Student: The target is a HAD-IIIA family hydrolase from an Ignavibacteria bacterium, with this sequence: MKIKLLAMDVDGTLTNRSVYYSNRGEELKRFNVHDGMGITLLHQSGIQTLIISSDPSDIPTRRVEKLGVTYQIIGAKRKFLKLQNLLQEIGIAPEEVAYIGDDVNDLEVIDYVGFSAAPKDATETVRNKVDYVLDYEAGGGAVRQLCELILLAQDKPIILEYKE
The reference to begin with is this 82-residue minibinder: QPRGFRSYLSKENRRRYKRIIRAVRKLGSPELRERFFVILIAFFDKFFEPKPRELSREEFNREFSKLLDRLERLLEEAERRQ

Predicted starting complex, target first:
């Protein structure tokens, strides 16, 4: 077993970095259904997932619930420390983690995990540090591509198995 | 405190690894990038299953250097074809 956990940021990874504000604050983020299916395919193959976000809003938690994401870390000021603590608790080595992120607050995690990737529109600093720059933009299929790469590398199917 | 594998790399191996990653990205071949990823993951599988191996830093860097040799040969083949 190689990668046991895919950890992902929300803004600029699962979303296109756009947020919609009203007089009541942040109301909407845009997610991609292909990314959602990628996460489903990982779970089907026994690979767990983590959403880790510095955003304290309820929106990431709603996405976690919709997709059945295994773990969530919400409102993290320093993602690295929160991730490190979680991995110790669940017994996963950092080398067994893939991470996708897009900005400078991801750099500590990128250096820590076994495999790191970035969407093609991540900042230049991040693109120069990750192991793999993906062919898709954030919120535009980058997470889906990484899911498929992990499945391919681990001889797992990219075929949806229906339960009923 | 668990540490990422990059903290165990010698300066030479870290430099070689960074150079390889950048070269793979510049070539742009999807097949090359996928082969690079598969090879890298297989290396970690060898050393972390069924349990993390107890290698000295020197032993780990010798094994990592063999991985880098393989990846460099893959890049040389790809560059000749491109």
């Amino acid at each position: 077993m190689k990668i046991k956990l895919l950890a992902m940021d929300v803004d600029g990874t699962l979303t296109n970095r756009s947020v919609y504000y009203s007089n009541r604050g942040e109301e909407l983020k845009r997610f991609n259904v292909h990314d959602g299916m990628g996460i489903t395919l990982l779970h089907q193959s026994g690979i767990q997932t983590l959403i880790i976000s510095s955003d304290p809003s309820d929106i990431p938690t709603r996405r976690v619930e919709k997709l059945g994401v295994t773990y969530q870390i919400i409102g993290a000021k320093r993602k690295f420390l929160k991730l490190q603590n979680l991995l110790q608790e669940i017994g996963i080595a950092p080398e067994e983690v893939a991470y996708i992120g897009d900005d400078v607050n991801d750099l500590e995690v990128i250096d820590y995990v076994g495999f790191s990737a970035a969407p093609k529109d991540a900042t230049e600093t991040v693109r120069n540090k990750v192991d793999y720059v993906l062919d898709y933009e954030a919120g535009g299929g980058a997470v889906r591509q990484l899911c498929e790469l992990i499945l391919l590398a681990q001889d797992k199917p990219i075929i949806l198995e229906y339960k009923e | 405190q668990p540490r990422g594998f990059r903290s165990y790399l010698s300066k030479e191996n870290r430099r070689r690894y960074k150079r390889i990653i950048r070269a793979v990205r510049k070539l742009g071949s999807p097949e090359l990038r996928e082969r690079f990823f598969v090879i890298l993951i297989a290396f970690f599988d060898k050393f972390f299953e069924p349990k993390p191996r107890e290698l000295s830093r020197e032993e780990f860097n010798r094994e990592f250097s063999k991985l880098l040799d393989r990846l460099e040969r893959l890049l040389e083949e790809a560059e000749r074809r491109q």

Tutor: The structures and the effects on binding alike are computed, the latter from how a structure prediction model scores the interface; nothing here is measured.

Student: Suppose Arg25 to Glu were introduced into the binder. Arg25 sits on the first helix, where its side chain hydrogen-bonds to the backbone of the target's Arg127 and to Asn128, and lies against the target's Val133. What would happen to its predicted binding?

Tutor: It would probably weaken, and by a large margin, so the reference stays as it is. No reliable placement is predicted for Glu25, so there are no new contacts to describe. The substitution swaps a long positive side chain for a shorter negative one, and the likely cost is the loss of Arg25's hydrogen bonds.

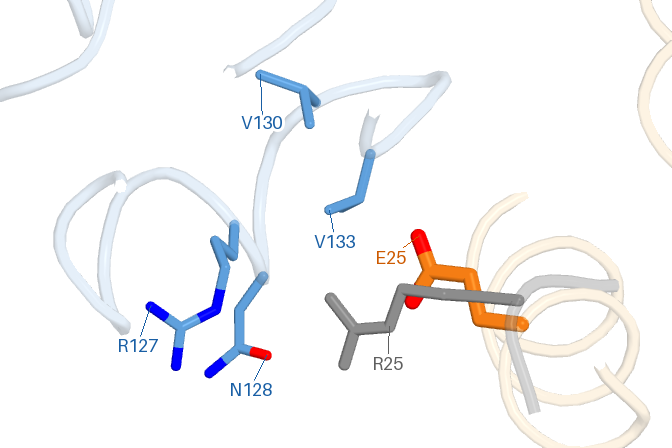
Close-up of Arg25 to Glu laid onto the earlier design's pose, with the old side chain gray, the new one orange and the target's Arg127, Asn128, Val130 and Val133 blue. In every panel, a dashed line is a polar contact in that particular model; the text counts only contacts that most of the models share.

Student: Is the variant with Arg3 to Ile and Val38 to Ile worth synthesizing if my goal is tighter predicted binding? Arg3, in the binder's first loop, has only marginal contact with the target's Pro94, Glu95 and Tyr112. Val38, on the second helix, rests on the target's Ala153.

Tutor: Probably not; predicted binding looks about the same, and neither substitution is carried forward. Ile3 is as marginal as Arg3 was. Ile38 still covers the target's Ala153 and now reaches Leu152 too. One greasy side chain has replaced another at position 38, which may be why so little changes, though the two substitutions were only tried together.

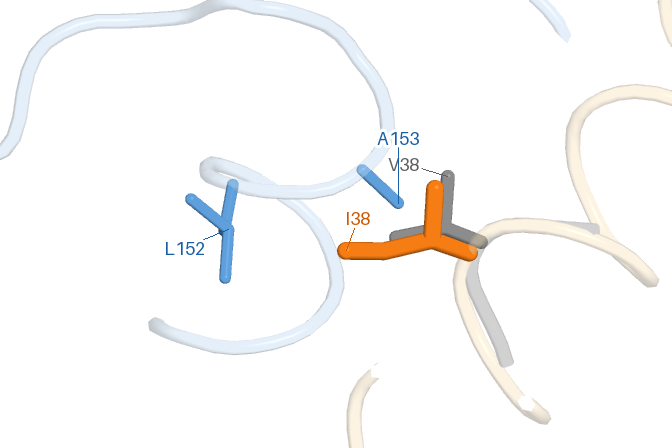
Close-up of Val38 to Ile, with the target's Leu152 and Ala153.

Student: Is Arg33 to Tyr an upgrade over the reference for predicted binding? Arg33 is on the second helix, lying against the target's Tyr132 and forming a salt bridge with its Asp135.

Tutor: No, it's predicted to be a large downgrade, and Arg33 stays. The model gives no trustworthy position for Tyr33. Tyrosine could in principle still stack on an aromatic neighbor, but it carries no positive charge to pair with the target's Asp135, and that is the likeliest loss.

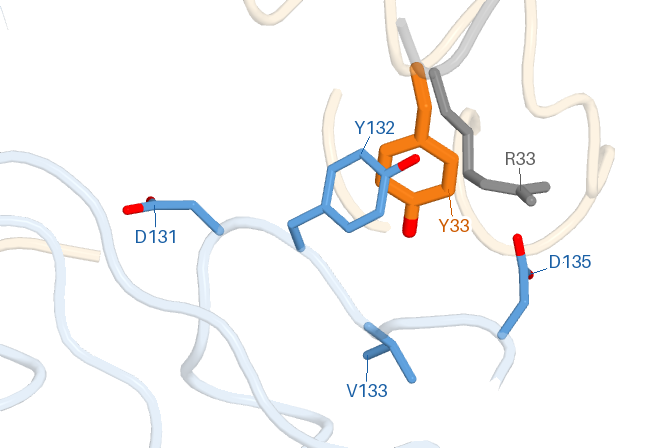
Close-up of Arg33 to Tyr laid onto the earlier design's pose, with the target's Asp131, Tyr132, Val133 and Asp135.

Student: Would Glu34 to Asp be predicted to mature affinity? Glu34 is next along the same helix, and it packs against the target's Leu149 and Leu152.

Tutor: No, affinity is predicted to stay roughly flat, so the reference keeps Glu34. Asp34 still touches the target's Leu149, loses Leu152, and gains a hydrogen bond to Tyr132. The charge is unchanged and the side chain is only slightly shorter, so the gain and the loss may simply offset each other.

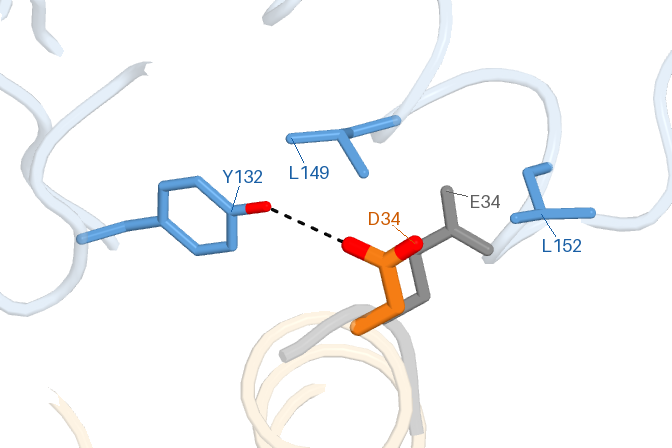
Close-up of Glu34 to Asp, with the target's Tyr132, Leu149 and Leu152.

Student: Before I put Phe37 to Leu on the order sheet, tell me: is it predicted to hurt binding to the target? Phe37 is in the middle of the second helix, packed among the target's Phe115, Leu149, Ile150 and Ala153.

Tutor: Yes, binding is predicted to suffer, plainly though not drastically, and Phe37 remains. Leu37 has no dependable modelled position. Leucine is greasy but smaller and not aromatic, so it probably fills this hydrophobic patch less well.

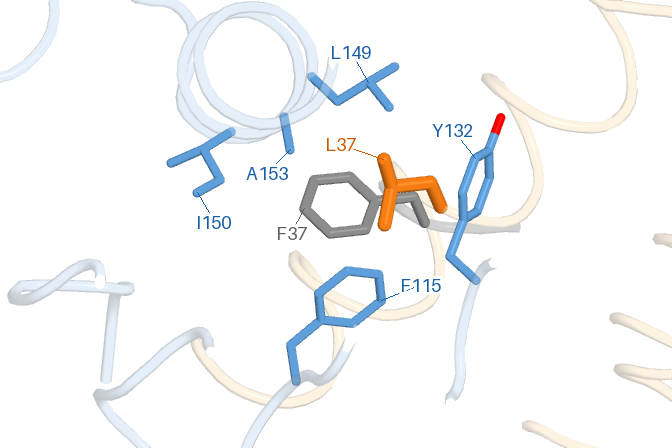
Close-up of Phe37 to Leu, with the target's Phe115, Tyr132, Leu149, Ile150 and Ala153.

Student: Suppose Asp45 to His and Glu49 to Val were introduced together. Asp45, near the end of the second helix, hydrogen-bonds through its side chain to the backbone of the target's Met1 and lies against Lys2. Glu49, just beyond the helix, packs on Met1 but sits near the target's Glu96, a like charge. What would happen to predicted binding?

Tutor: It would likely weaken, and neither substitution is kept. Neither new side chain is placed with confidence. Losing a negative charge beside the target's Lys2 is a plausible cause, but the pair was not separated, so the blame can't be assigned to either one.

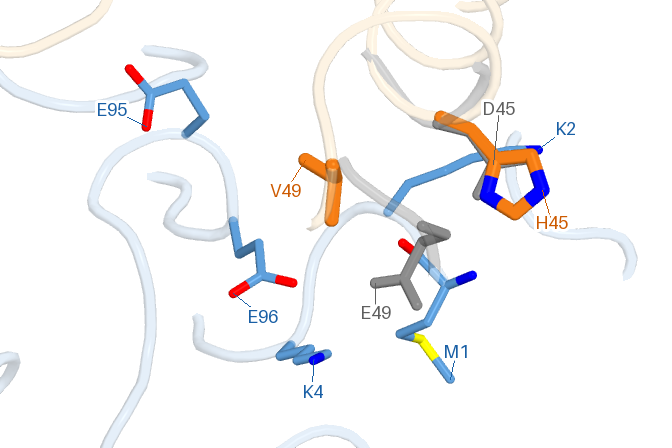
Close-up of Asp45 to His and Glu49 to Val laid onto the earlier design's pose, with the target's Met1, Lys2, Lys4, Glu95 and Glu96.

Student: Is Pro30 to Arg worth synthesizing for tighter predicted binding? Pro30 is at the start of the second helix and has no steady contact with the target.

Tutor: Yes, likely worth it: predicted binding improves, and the substitution joins the reference. Arg30 packs against the target's Asp135, forms a salt bridge with it, and hydrogen-bonds to Tyr136. A position that had offered the target nothing now brings a positive charge to a negative one, which probably explains the gain.

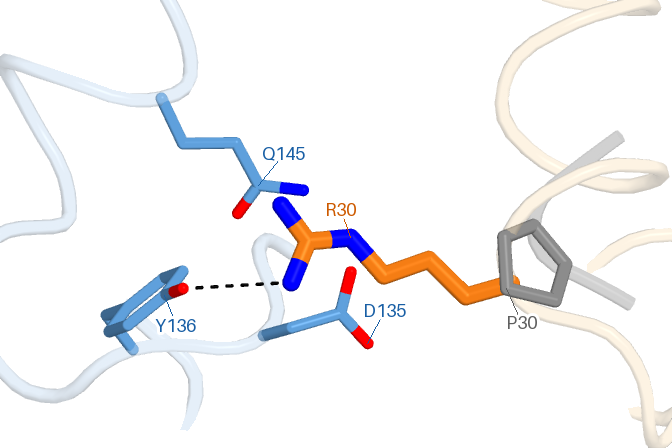
Close-up of Pro30 to Arg, with the target's Asp135, Tyr136 and Gln145.

Student: With Arg30 in place, is Phe37 to Met an upgrade over the reference for predicted binding? In this version Phe37 packs on the target's Phe115, Tyr132, Leu146 and Leu149.

Tutor: Yes, it's predicted to be a large upgrade, and Met37 is carried forward. The contacts don't explain it, though. Met37 keeps the target's Phe115 and Tyr132 but loses the two leucines, and a few contacts elsewhere vanish as well, including a backbone hydrogen bond from the binder's Phe5 to the target's Glu95. Met stays hydrophobic, but so did Leu, which fared worse when tried against the earlier reference.

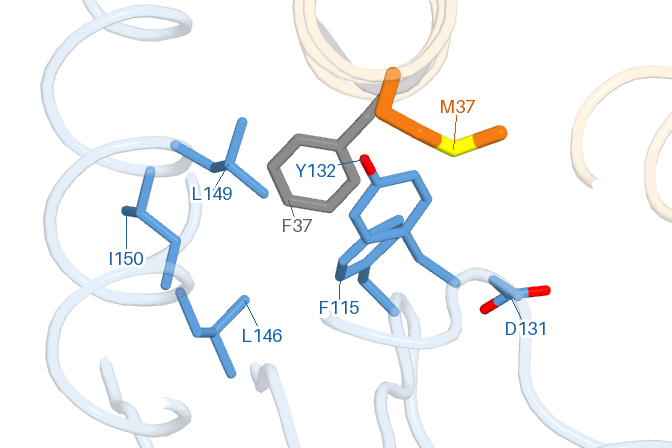
Close-up of Phe37 to Met, with the target's Phe115, Asp131, Tyr132, Leu146, Leu149 and Ile150.

Student: Would Ile21 to Met together with Arg25 to Asn be predicted to mature affinity? Ile21 lies against the target's Asp131 from the first helix. Arg25 still has its hydrogen bonds to Asn128 and the backbone of Arg127, and its contact with Val133.

Tutor: Yes, the pair is predicted to mature affinity, and both substitutions enter the reference. Met21 still packs on the target's Asp131. Asn25 hydrogen-bonds to the backbone of Asp131 and Val133, and touches Tyr132 and Val133. Asn is small, polar and uncharged, which seems to suit this stretch of exposed backbone, but the two substitutions were never tested apart.

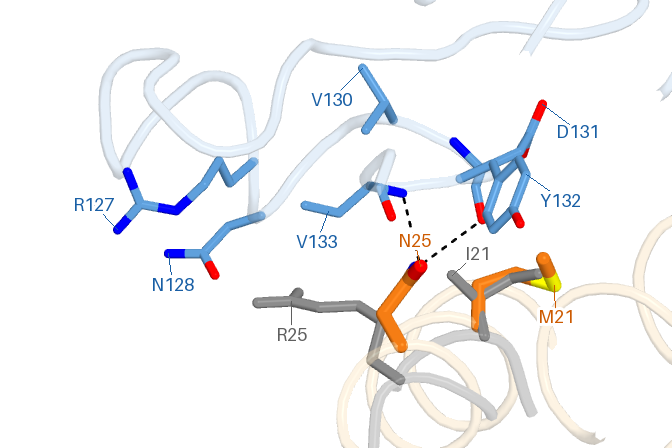
Close-up of Arg25 to Asn and Ile21 to Met, with the target's Arg127, Asn128, Val130, Asp131, Tyr132 and Val133.

Student: Before I order Phe44 to Leu with Phe48 to Leu, tell me: is the pair predicted to hurt binding? Both are late in the second helix. Phe44 only grazes the target's Met1 and Gly114, while Phe48 packs on Met1 and Glu95.

Tutor: Yes, binding is predicted to suffer, and both phenylalanines stay. Leu44 now packs on the target's Gly114, but Leu48 keeps Glu95 and loses Met1. The smaller side chain at 48 may cover less of the target, though the pair alone can't show which substitution matters.

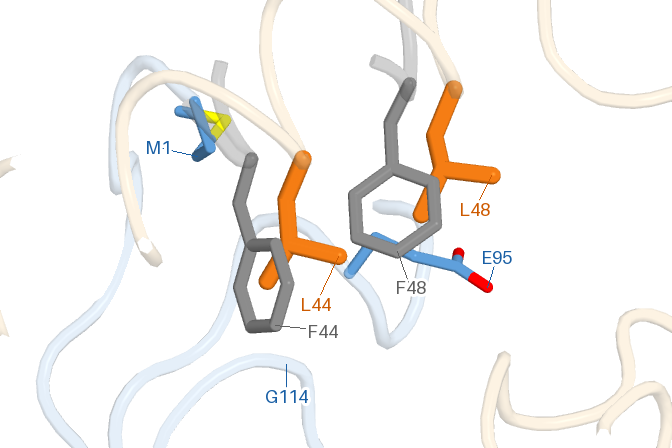
Close-up of Phe48 to Leu and Phe44 to Leu, with the target's Met1, Glu95 and Gly114.

Student: Suppose Val38 to Ala and Phe44 to Leu were introduced together. Val38 now packs on the target's Leu152 and Ala153, and Phe44 is as before. What would happen to predicted binding?

Tutor: It would probably weaken severely, so the reference is unchanged. Ala38 has only slight contact with the target's Ala153, while Leu44 packs on Glu95 and Gly114. Alanine's small side chain probably leaves the hydrophobic patch poorly covered, but Phe44 to Leu may share the blame.

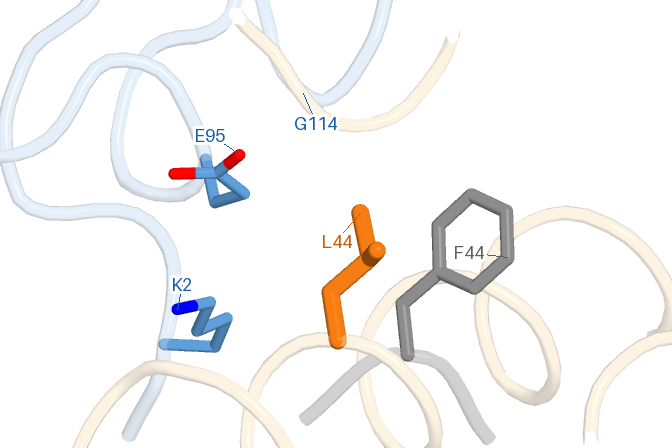
Close-up of Phe44 to Leu, with the target's Lys2, Glu95 and Gly114.

Student: Is Arg6 to Lys worth synthesizing for tighter predicted binding? Arg6, in the first loop, hydrogen-bonds through its side chain to the backbone of the target's Asp111 and Val113, packs on Asp111, and forms a salt bridge with Asp131.

Tutor: No, it is predicted to bind far worse, and Arg6 stays. Lys6 keeps the salt bridge with the target's Asp131 but loses the hydrogen bonds and the packing on Asp111. The positive charge survives, so charge alone seems insufficient; arginine's larger group, able to make several hydrogen bonds at once, is probably what counts.

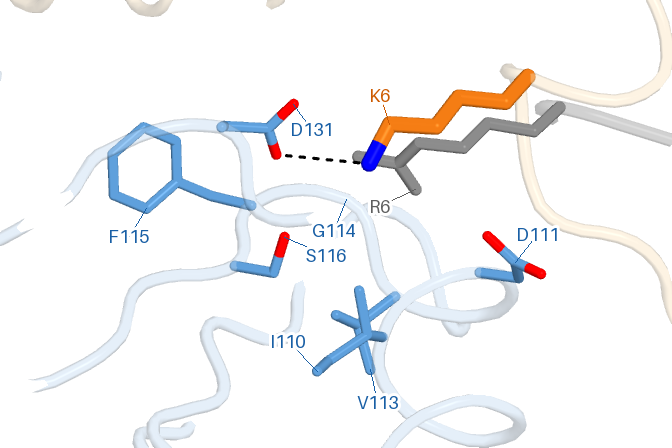
Close-up of Arg6 to Lys, with the target's Ile110, Asp111, Val113, Gly114, Phe115, Ser116 and Asp131.

Student: Is Phe44 to Leu, by itself, an upgrade over the reference for predicted binding? Phe44 has just that faint contact with the target's Met1 and Gly114.

Tutor: No, it's a predicted downgrade, so Phe44 stays. This suggests that the substitution is costly even without a partner. Leu44 actually packs on the target's Gly114 more firmly than Phe44 did, so the local contacts don't account for the loss.

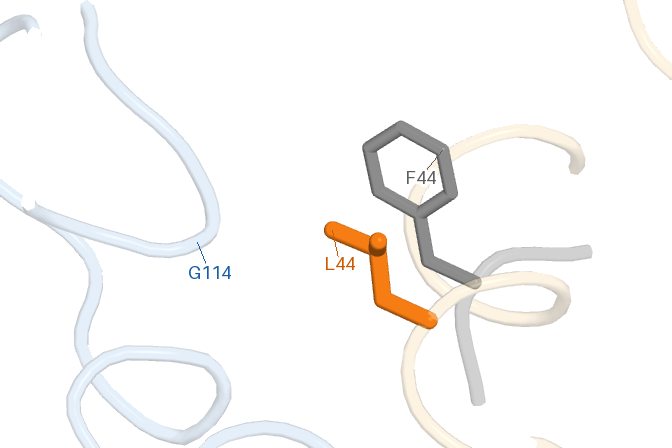
Close-up of Phe44 to Leu, with the target's Gly114.

Student: Would Tyr17 to Glu be predicted to mature affinity? Tyr17, on the first helix, hydrogen-bonds to the target's Asp131.

Tutor: No, it's predicted to erode affinity badly, and Tyr17 is retained. Glu17 gets no confident placement. Putting a negative side chain where the old one met the target's negative Asp131 probably trades a hydrogen bond for repulsion.

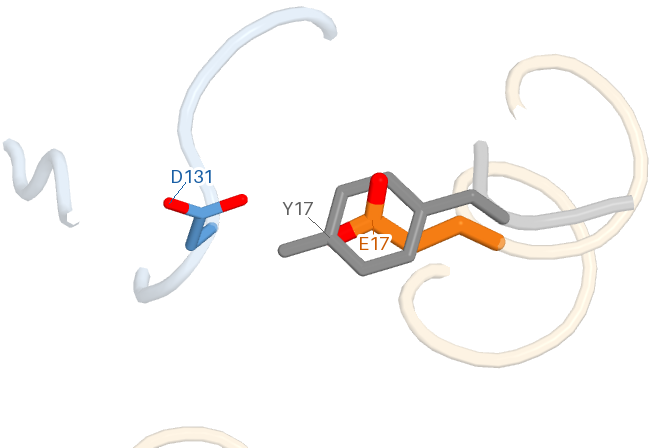
Close-up of Tyr17 to Glu laid onto the earlier design's pose, with the target's Asp131.

Student: Before I order Arg6 to Lys with Leu40 to Phe, tell me: is the pair predicted to hurt binding? Arg6 has the same contacts as before, and Leu40, on the second helix, packs on the target's Phe115.

Tutor: Yes, binding is predicted to suffer greatly, and neither substitution is kept. Lys6 holds on to its packing on the target's Asp111 and its salt bridge with Asp131, but again loses the hydrogen bonds to backbone. Phe40 still packs on Phe115. Arg6 to Lys is predicted to be costly alone, so it likely accounts for much of this; what Leu40 to Phe adds is unclear.

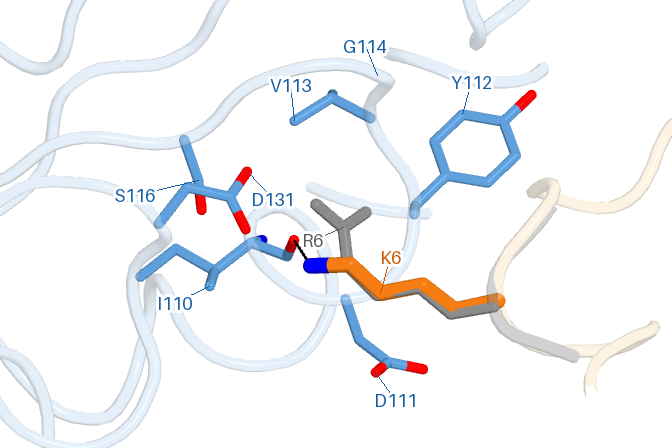
Close-up of Arg6 to Lys, with the target's Ile110, Asp111, Tyr112, Val113, Gly114, Ser116 and Asp131.

Student: So which design comes out best?

Tutor: The reference carrying Ile21 to Met, Arg25 to Asn, Pro30 to Arg and Phe37 to Met, which is predicted to bind far better than the starting design: QPRGFRSYLSKENRRRYKRIMRAVNKLGSRELRERFMVILIAFFDKFFEPKPRELSREEFNREFSKLLDRLERLLEEAERRQ

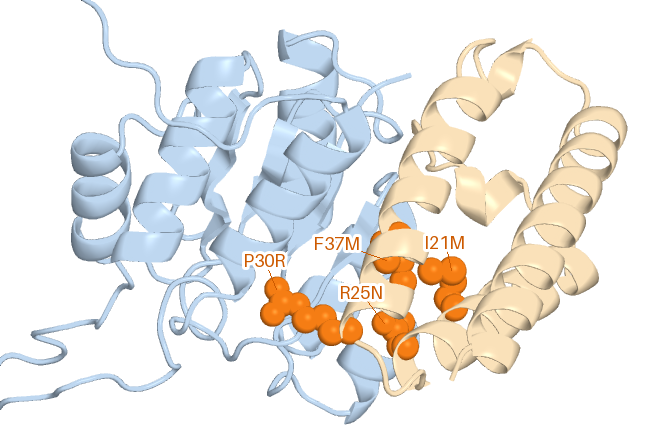
The whole final complex, with the target pale blue, the binder pale orange, and the side chains that differ from the start shown as orange spheres.

Student: What does this target want from a binder?

Tutor: The predictions favor positive side chains facing the target's acids. Arg30 and Arg33 pair with Asp135, and Arg6 serves Asp131 while also hydrogen-bonding to nearby backbone, a job lysine doesn't match. At 17, keep Tyr, which hydrogen-bonds to Asp131, and avoid Glu. At 25, a side chain that hydrogen-bonds to the target's backbone is favored: Arg serves, Asn looks better alongside Met21, and Glu does badly.

The second helix needs hydrophobic cover over the target's Phe115, Leu149, Leu152 and Ala153. Met is favored at 37, ahead of Phe, with Leu behind both. At 38, Val or Ile seems suitable, while Ala looks risky, though it was tried only alongside Leu44. Keep Phe44, even though its contacts don't show why. Near the target's Met1 and Lys2, keeping Asp45 and Glu49 is the safer choice, since replacing both together is predicted to cost binding. Position 34 is more forgiving: Glu and Asp come out about equal.